Variants of a helical minibinder against a YdhG-like protein

The target is a bacterial YdhG-like domain-containing protein. Its binding site spans several strands and neighbouring loops, with aromatic side chains interspersed among charged ones.

Target sequence: MNATDDYIATFPDEVRPILTEVAEALRRALPGAEERIRYGMPAFMLSDRYALHFAGWKHHVGIYPVSPLEAELEAEVAPYRAAKDTVKLLYKNPVPTELVERIAVAMRARHP

Starting binder, 75 residues: MKELVERLLRLLEIFREDVEEFERRPSPSLRHDINLLYIVQKDIIAELMETDDAEARRIAREKEKELEAIYRRVQ

Folding the sequences together gives this model.
Amino acid sequence: MNATDDYIATFPDEVRPILTEVAEALRRALPGAEERIRYGMPAFMLSDRYALHFAGWKHHVGIYPVSPLEAELEAEVAPYRAAKDTVKLLYKNPVPTELVERIAVAMRARHP
Amino acid sequence: MKELVERLLRLLEIFREDVEEFERRPSPSLRHDINLLYIVQKDIIAELMETDDAEARRIAREKEKELEAIYRRVQ
Repeated sequence: MNATDDYIATFPDEVRPILTEVAEALRRALPGAEERIRYGMPAFMLSDRYALHFAGWKHHVGIYPVSPLEAELEAEVAPYRAAKDTVKLLYKNPVPTELVERIAVAMRARHP
Repeated sequence: MKELVERLLRLLEIFREDVEEFERRPSPSLRHDINLLYIVQKDIIAELMETDDAEARRIAREKEKELEAIYRRVQ
């Protein structure tokens, strides 16, 4: 049992599948990435010192930090932007798994 | 809700320490963590502000002011 799965298991039954979709998208995009808990959140390590995190909230998943992306990808991410360097996925909407994957690949490329 | 408040207080302490260290010895990875901690605390604060727990809301407002003041030091 890994730490990400343990984290997801603490959420209500209706939220768990949504968090699992996000985690699986990150796993597909970042094969072999170490998964830890950092600051109370699942963290997918991009390098020794940089990670991409997600957290479940009452009504949404937050993904952070997602620094500004190339213009084409940023335009696609824009509907999900919230506060600084945040991607916000409301539970009521389908998880945009391909977009999450592209975000993760882009962030990994910035931290080789 | 008590757990979320405790989490906010713990993260704010780490955040304060990281900002103090950044002021002494800046680094890109420390900047990364400072920005991450700021973002996460804003989400915690937003969640606390949606509760019907007046004490939790009061703490969130108080700590948001401190968070913003500390973050300005490294802008």

The binder's second helix supplies most of the interface, running from Arg49 and Tyr50 of the target, past Tyr39, Met41 and Tyr64, to Trp57 and Lys58. Its first helix adds Arg7, Leu11 and Ile14, all directed at the target's Tyr39. Every structure and binding outcome here is a computational prediction, with no measurement behind it. Each mutation is made in the best design so far, initially the starting binder, and is carried forward only if it improves on that design.

E47A shortens a glutamate on the binder's second helix that rests against the target's Trp57 and Lys58 and hydrogen bonds to the Lys58 backbone. The design is predicted to bind worse. Alanine only grazes Trp57 and has no side-chain group for the hydrogen bond, so this end of the helix probably loses an anchor.

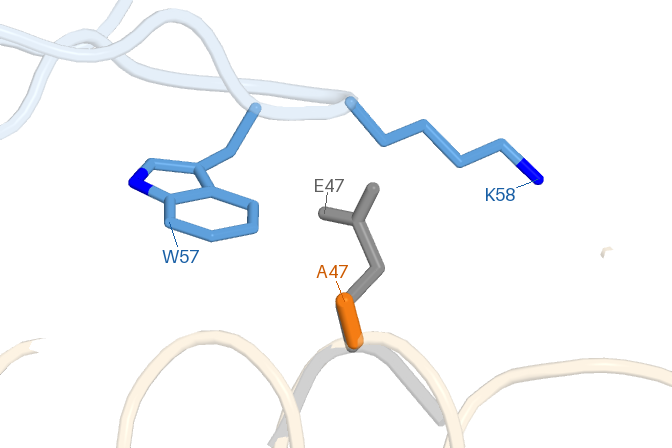
E47A, with the old side chain in gray, the new one in orange, and target residues Trp57 and Lys58 in blue. Only one of the repeated predictions is pictured each time, with dashes for its possible hydrogen bonds; the text counts only contacts that most of the models share.

L37F puts an aromatic ring in place of a second-helix leucine that lies against the target's Tyr39. Predicted binding is sharply reduced. Phenylalanine still meets Tyr39, but the binder's Leu11 no longer does, which suggests that the ring disturbs the way the two helices fit around the tyrosine.

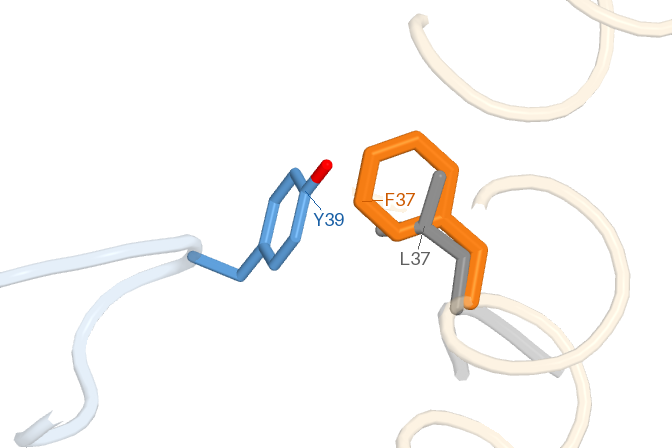
L37F beside the target's Tyr39.

Near the start of the second helix, P28I replaces a proline that only brushes the target's Tyr50. The mutation is predicted to be damaging. Isoleucine engages Tyr50 no better, while the binder's His32 and Leu36 lose touch with the target's Pro65 and Met41, respectively. Proline may help set the position of the helix.

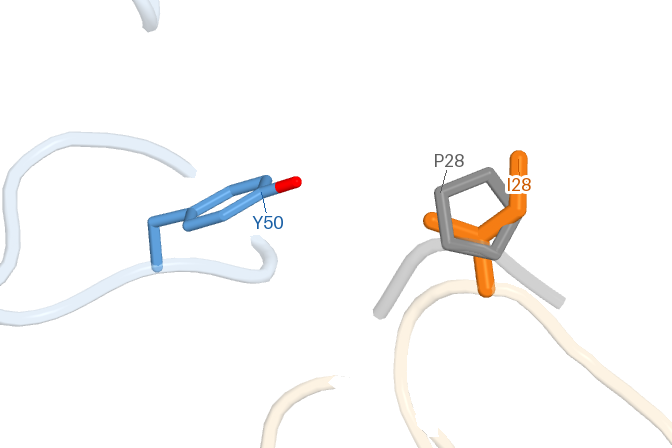
P28I near the target's Tyr50.

The binder's Asp33, also on the second helix, forms a salt bridge with the target's Arg38 and a hydrogen bond to Tyr39. D33L substitutes a nonpolar side chain of similar shape, and is predicted to bind much worse. Leucine touches Tyr39 but can make neither polar interaction. A new hydrogen bond from the binder's Ser29 to the target's Arg49 apparently does not cover the loss.

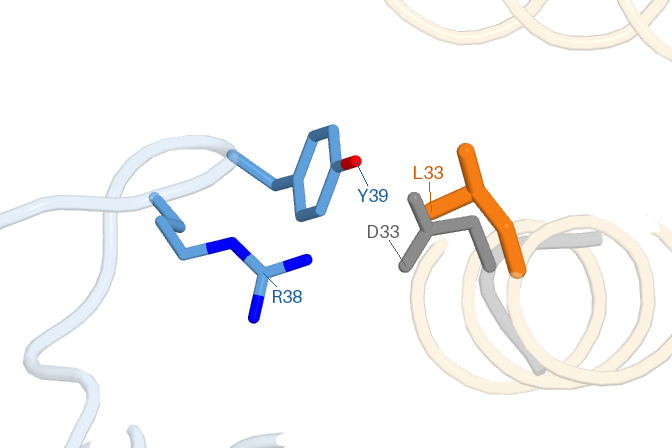
D33L with target residues Arg38 and Tyr39.

L36E brings a charge to the middle of the interface, where the second helix's Leu36 contacts the target's Tyr39, Met41, His53 and Tyr64. Predicted binding is reduced. Glutamate forms a salt bridge with Arg38 and a hydrogen bond to Tyr39, but the binder's Asp33 loses its own bridge to Arg38. The acids seem to compete for that arginine, leaving little return for burying another charge.

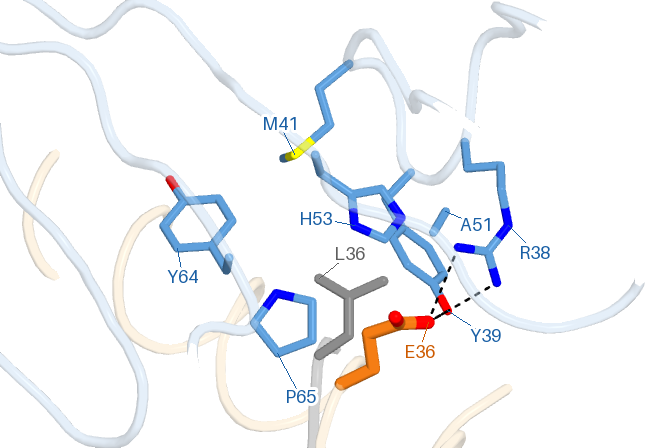
L36E among target residues Arg38, Tyr39, Met41, His53, Tyr64 and Pro65.

L36S trims the same widely connected leucine to a small polar residue. Predicted binding is essentially unchanged, so leucine stays. Serine touches only Tyr39, while contacts appear elsewhere, including a hydrogen bond from the binder's Arg7 to the target's Gly40 backbone and contact between the binder's Val40 and the target's Trp57. These may compensate for the missing bulk.

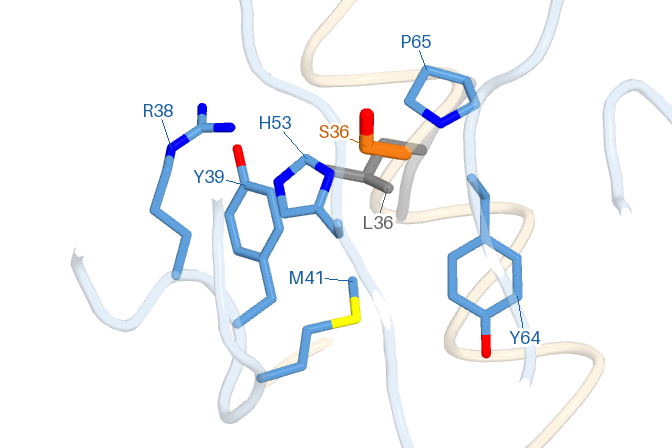
L36S among target residues Tyr39, Met41, His53 and Tyr64.

One turn along, V40W greatly enlarges a valine seated against the target's Met41 and Tyr64. This design is predicted to bind far worse. Tryptophan also reaches Tyr39 and His53, but the binder's Leu36 comes away from the target's Tyr39 and Met41, and its Ile39 from the target's Asp85. The indole probably wins its contacts by crowding its neighbours.

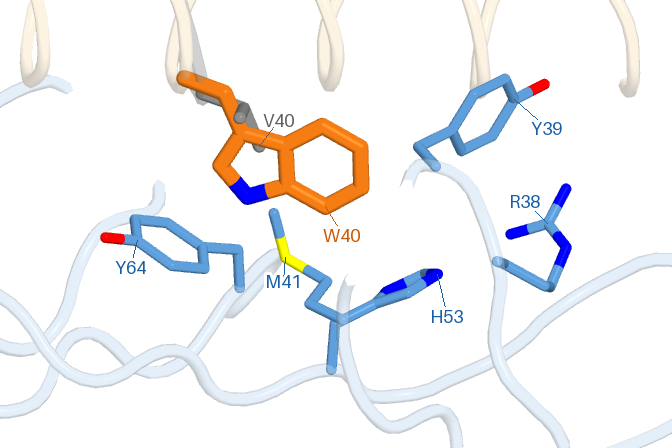
V40W with target residues Tyr39, Met41, His53 and Tyr64.

E47W puts a large aromatic where glutamate meets the target's Trp57 and bonds to the Lys58 backbone. Predicted binding is reduced. The new ring lies against both residues, and the binder's Glu50 gains a hydrogen bond to the target's His59, but the backbone bond is gone. Alanine lost it too, suggesting that surface contact is a poor substitute for it.

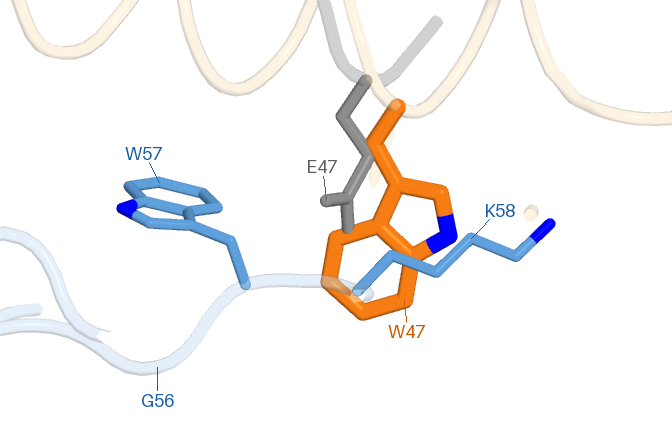
E47W with target residues Gly56, Trp57 and Lys58.

L36N swaps the leucine touching the target's Tyr39, Met41, His53 and Tyr64 for an amide of similar size. It is predicted to be severely damaging. Asparagine contacts Tyr39 and Pro65, while the binder's Arg7 loses its bond to the target's Tyr39 backbone and its Val40 leaves the target's Tyr64. Perhaps asparagine and glutamate push polar groups into a spot where shedding water is costly, whereas serine is short enough to avoid it.

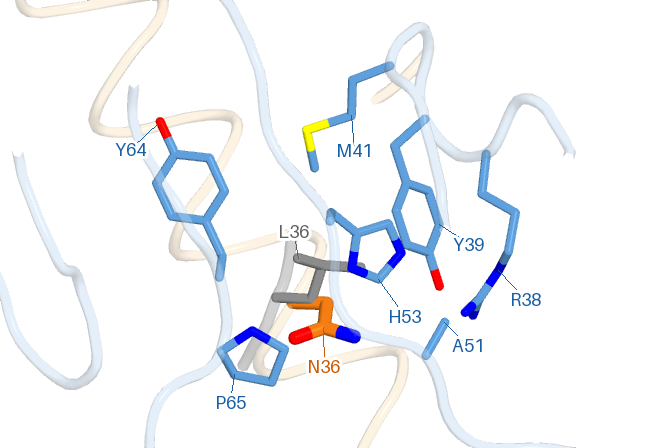
L36N among target residues Tyr39, Met41, His53, Tyr64 and Pro65.

D33F places a phenyl ring where aspartate pairs with the target's Arg38 and Tyr39. The design is predicted to bind worse. Phenylalanine leans on the target's Arg49 instead, and both polar interactions disappear. That loss is the likely common cause with D33L, although the contacts do not clearly explain why leucine costs more.

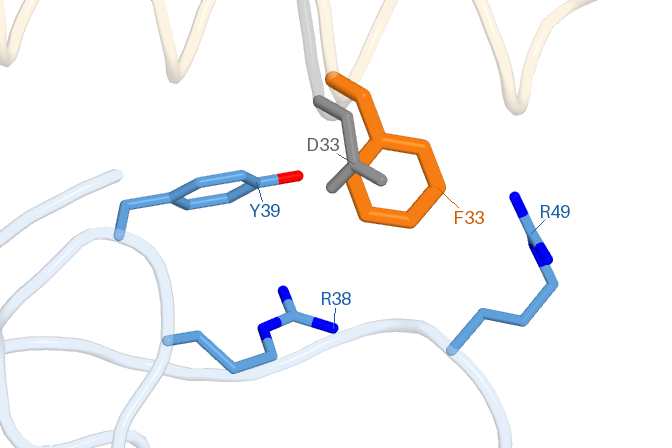
D33F with target residues Arg38, Tyr39 and Arg49.

L37S makes the leucine beside the target's Tyr39 small and polar. Predicted binding is greatly reduced. Serine still touches Tyr39, but further along the helix Ile39, Val40 and Asp43 lose interactions with the target's Asp85, Tyr64 and Trp57, respectively. Leucine's particular shape may help seat the whole helix.

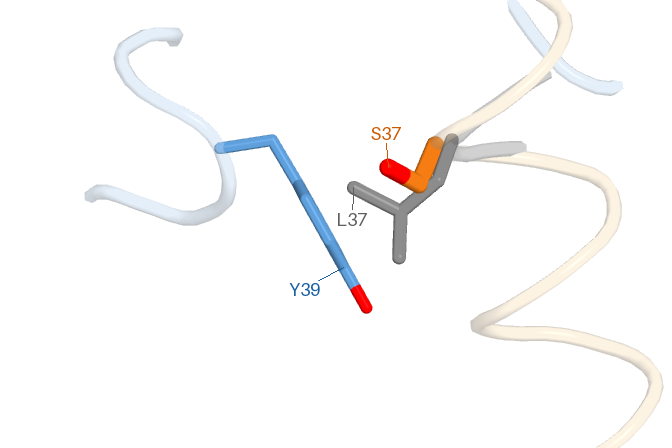
L37S beside the target's Tyr39.

On the first helix, R7L replaces an arginine that hydrogen bonds to the backbone of the target's Tyr39. The mutation is predicted to be tolerated, with no gain to carry forward. The bond is lost, but Leu7 and the binder's Leu4 now reach the target's Trp57. This looks like a roughly even trade of polar for hydrophobic contact.

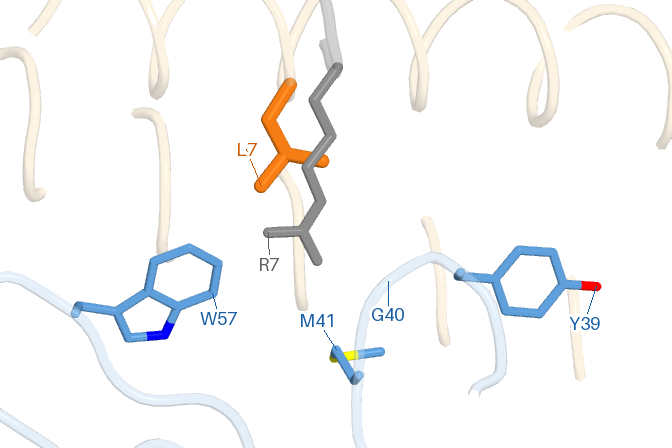
R7L with target residues Tyr39, Gly40, Met41 and Trp57.

L37Y sets a tyrosine where leucine meets the target's Tyr39. The design is predicted to bind much worse. Contact with Tyr39 persists and nothing else is lost, so the contacts do not explain the result. Taken with phenylalanine and serine, it suggests a narrow requirement for size and shape.

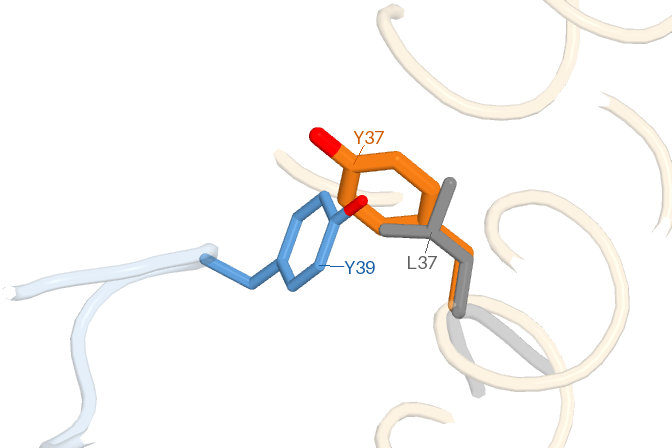
L37Y beside the target's Tyr39.

S29A removes the hydroxyl from a serine early in the second helix, which touches the target's Arg49 and hydrogen bonds through its own backbone to Tyr50. Predicted binding is unchanged, and serine is retained. Alanine keeps both interactions, presumably because neither needs the hydroxyl.

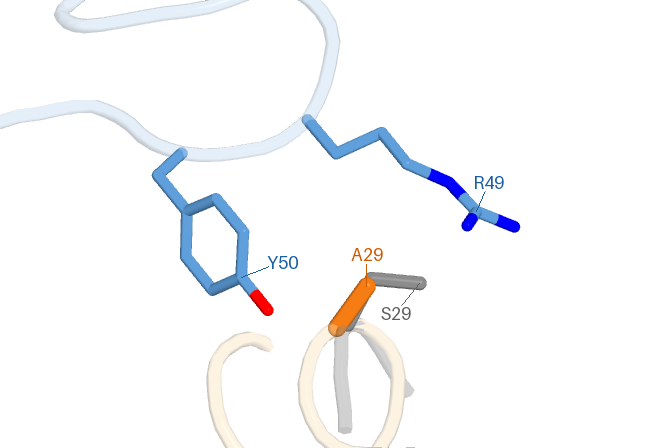
S29A with target residues Arg49 and Tyr50.

H32F exchanges a second-helix histidine, lying against the target's Tyr50 and Pro65, for a nonpolar ring. Predicted binding is improved, and this becomes the best design so far. Phenylalanine keeps those contacts and reaches the target's His111, while the binder's Ser29 settles against Tyr50. A larger, more hydrophobic ring probably suits the tyrosine and proline surfaces, enough to outweigh the binder's Leu36 leaving the target's Met41 and its Asp43 losing a hydrogen bond to the target's Trp57.

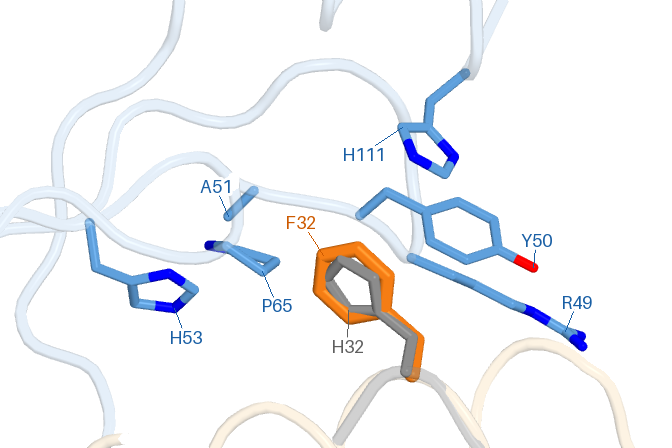
H32F among target residues Tyr50, His53, Pro65 and His111.

With Phe32 in place, S29V puts a branched side chain where serine contacts the target's Arg49 and Tyr50. It is predicted to be tolerated but is not kept. Valine touches both residues without the backbone hydrogen bond to Tyr50, and its added nonpolar surface may balance that loss.

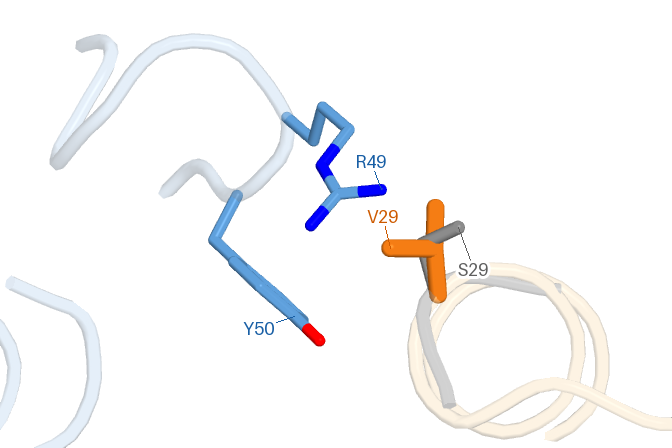
S29V with target residues Arg49 and Tyr50.

S29Y gives the same position, next to the target's Arg49 and Tyr50, a much larger side chain. The design is predicted to bind about as well as H32F alone, so serine remains. Tyrosine keeps both neighbours and loses the backbone bond, while the binder's Asp43 regains its bond to the target's Trp57. This position probably lies at the rim, with room for varied side chains.

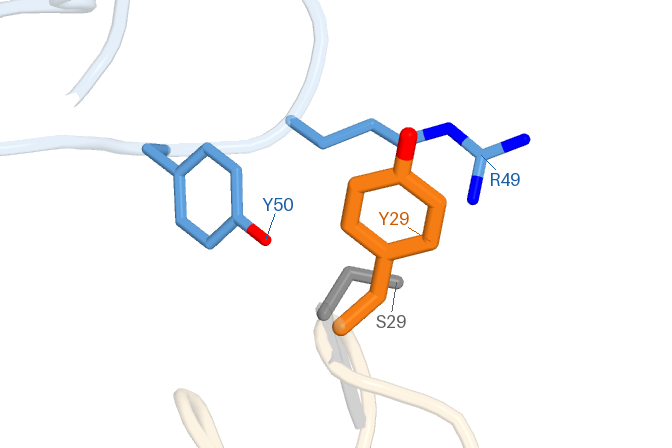
S29Y with target residues Arg49 and Tyr50.

L37F, now in the Phe32 background, again replaces the leucine against the target's Tyr39. It is predicted to be strongly damaging. The ring touches Tyr39 and the interactions lost with H32F return, but the binder's Ile14 parts from Tyr39. As before, phenylalanine seems to interfere with the first helix's approach to that tyrosine.

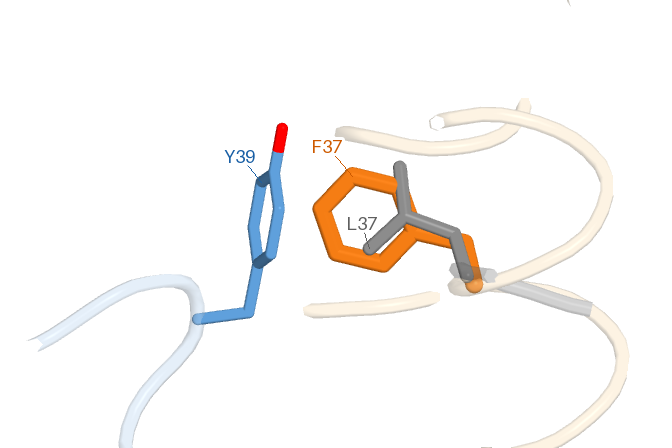
L37F in the Phe32 design, beside the target's Tyr39.

R7W puts an indole in place of the first-helix arginine bonded to the target's Tyr39 backbone. The mutation is predicted to be advantageous and is kept. Tryptophan preserves that hydrogen bond and also lies against the target's Met41 and Trp57. It likely succeeds by combining the polar contact of arginine with hydrophobic contact of the kind leucine offered.

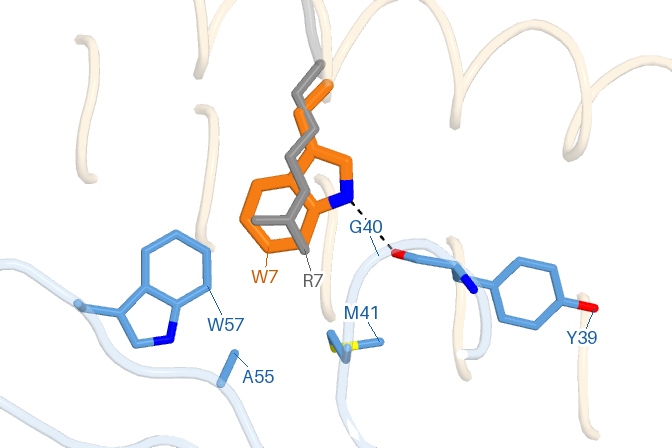
R7W with target residues Tyr39, Gly40, Met41, Ala55 and Trp57.

The best design overall is R7W+H32F. It is predicted to bind much better than the starting binder, and its interface is modelled with confidence.

Final sequence: MKELVEWLLRLLEIFREDVEEFERRPSPSLRFDINLLYIVQKDIIAELMETDDAEARRIAREKEKELEAIYRRVQ

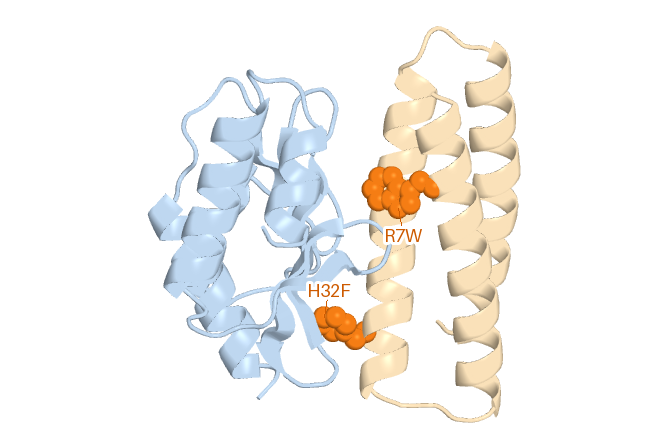
The whole final complex, with the target in pale blue, the binder in pale orange, and the R7W+H32F side chains as orange spheres.

The predictions favor a binder that fits closely around the target's Tyr39, using Leu11 and Ile14 from one helix and Asp33, Leu36 and Leu37 from the other. Binder position 33 needs its acid for the target's Arg38 and Tyr39, position 37 prefers leucine to aromatic rings or serine, and position 40 is better served by compact valine than by tryptophan. Glu47 is worth keeping for its bond to the target's Lys58 backbone, and Pro28 for a probable structural role.

Hydrophobic aromatic rings are favored on either side of this core, with phenylalanine at binder position 32 against the target's Tyr50, Pro65 and His111, and tryptophan at position 7 against its Met41 and Trp57. Binder position 29 is permissive, and position 36 accepts leucine or serine but disfavors glutamate and asparagine. The changes to avoid are those that add bulk to the core, set up a rival for an existing salt bridge, or trade the polar anchors at positions 33 and 47 for nonpolar contact.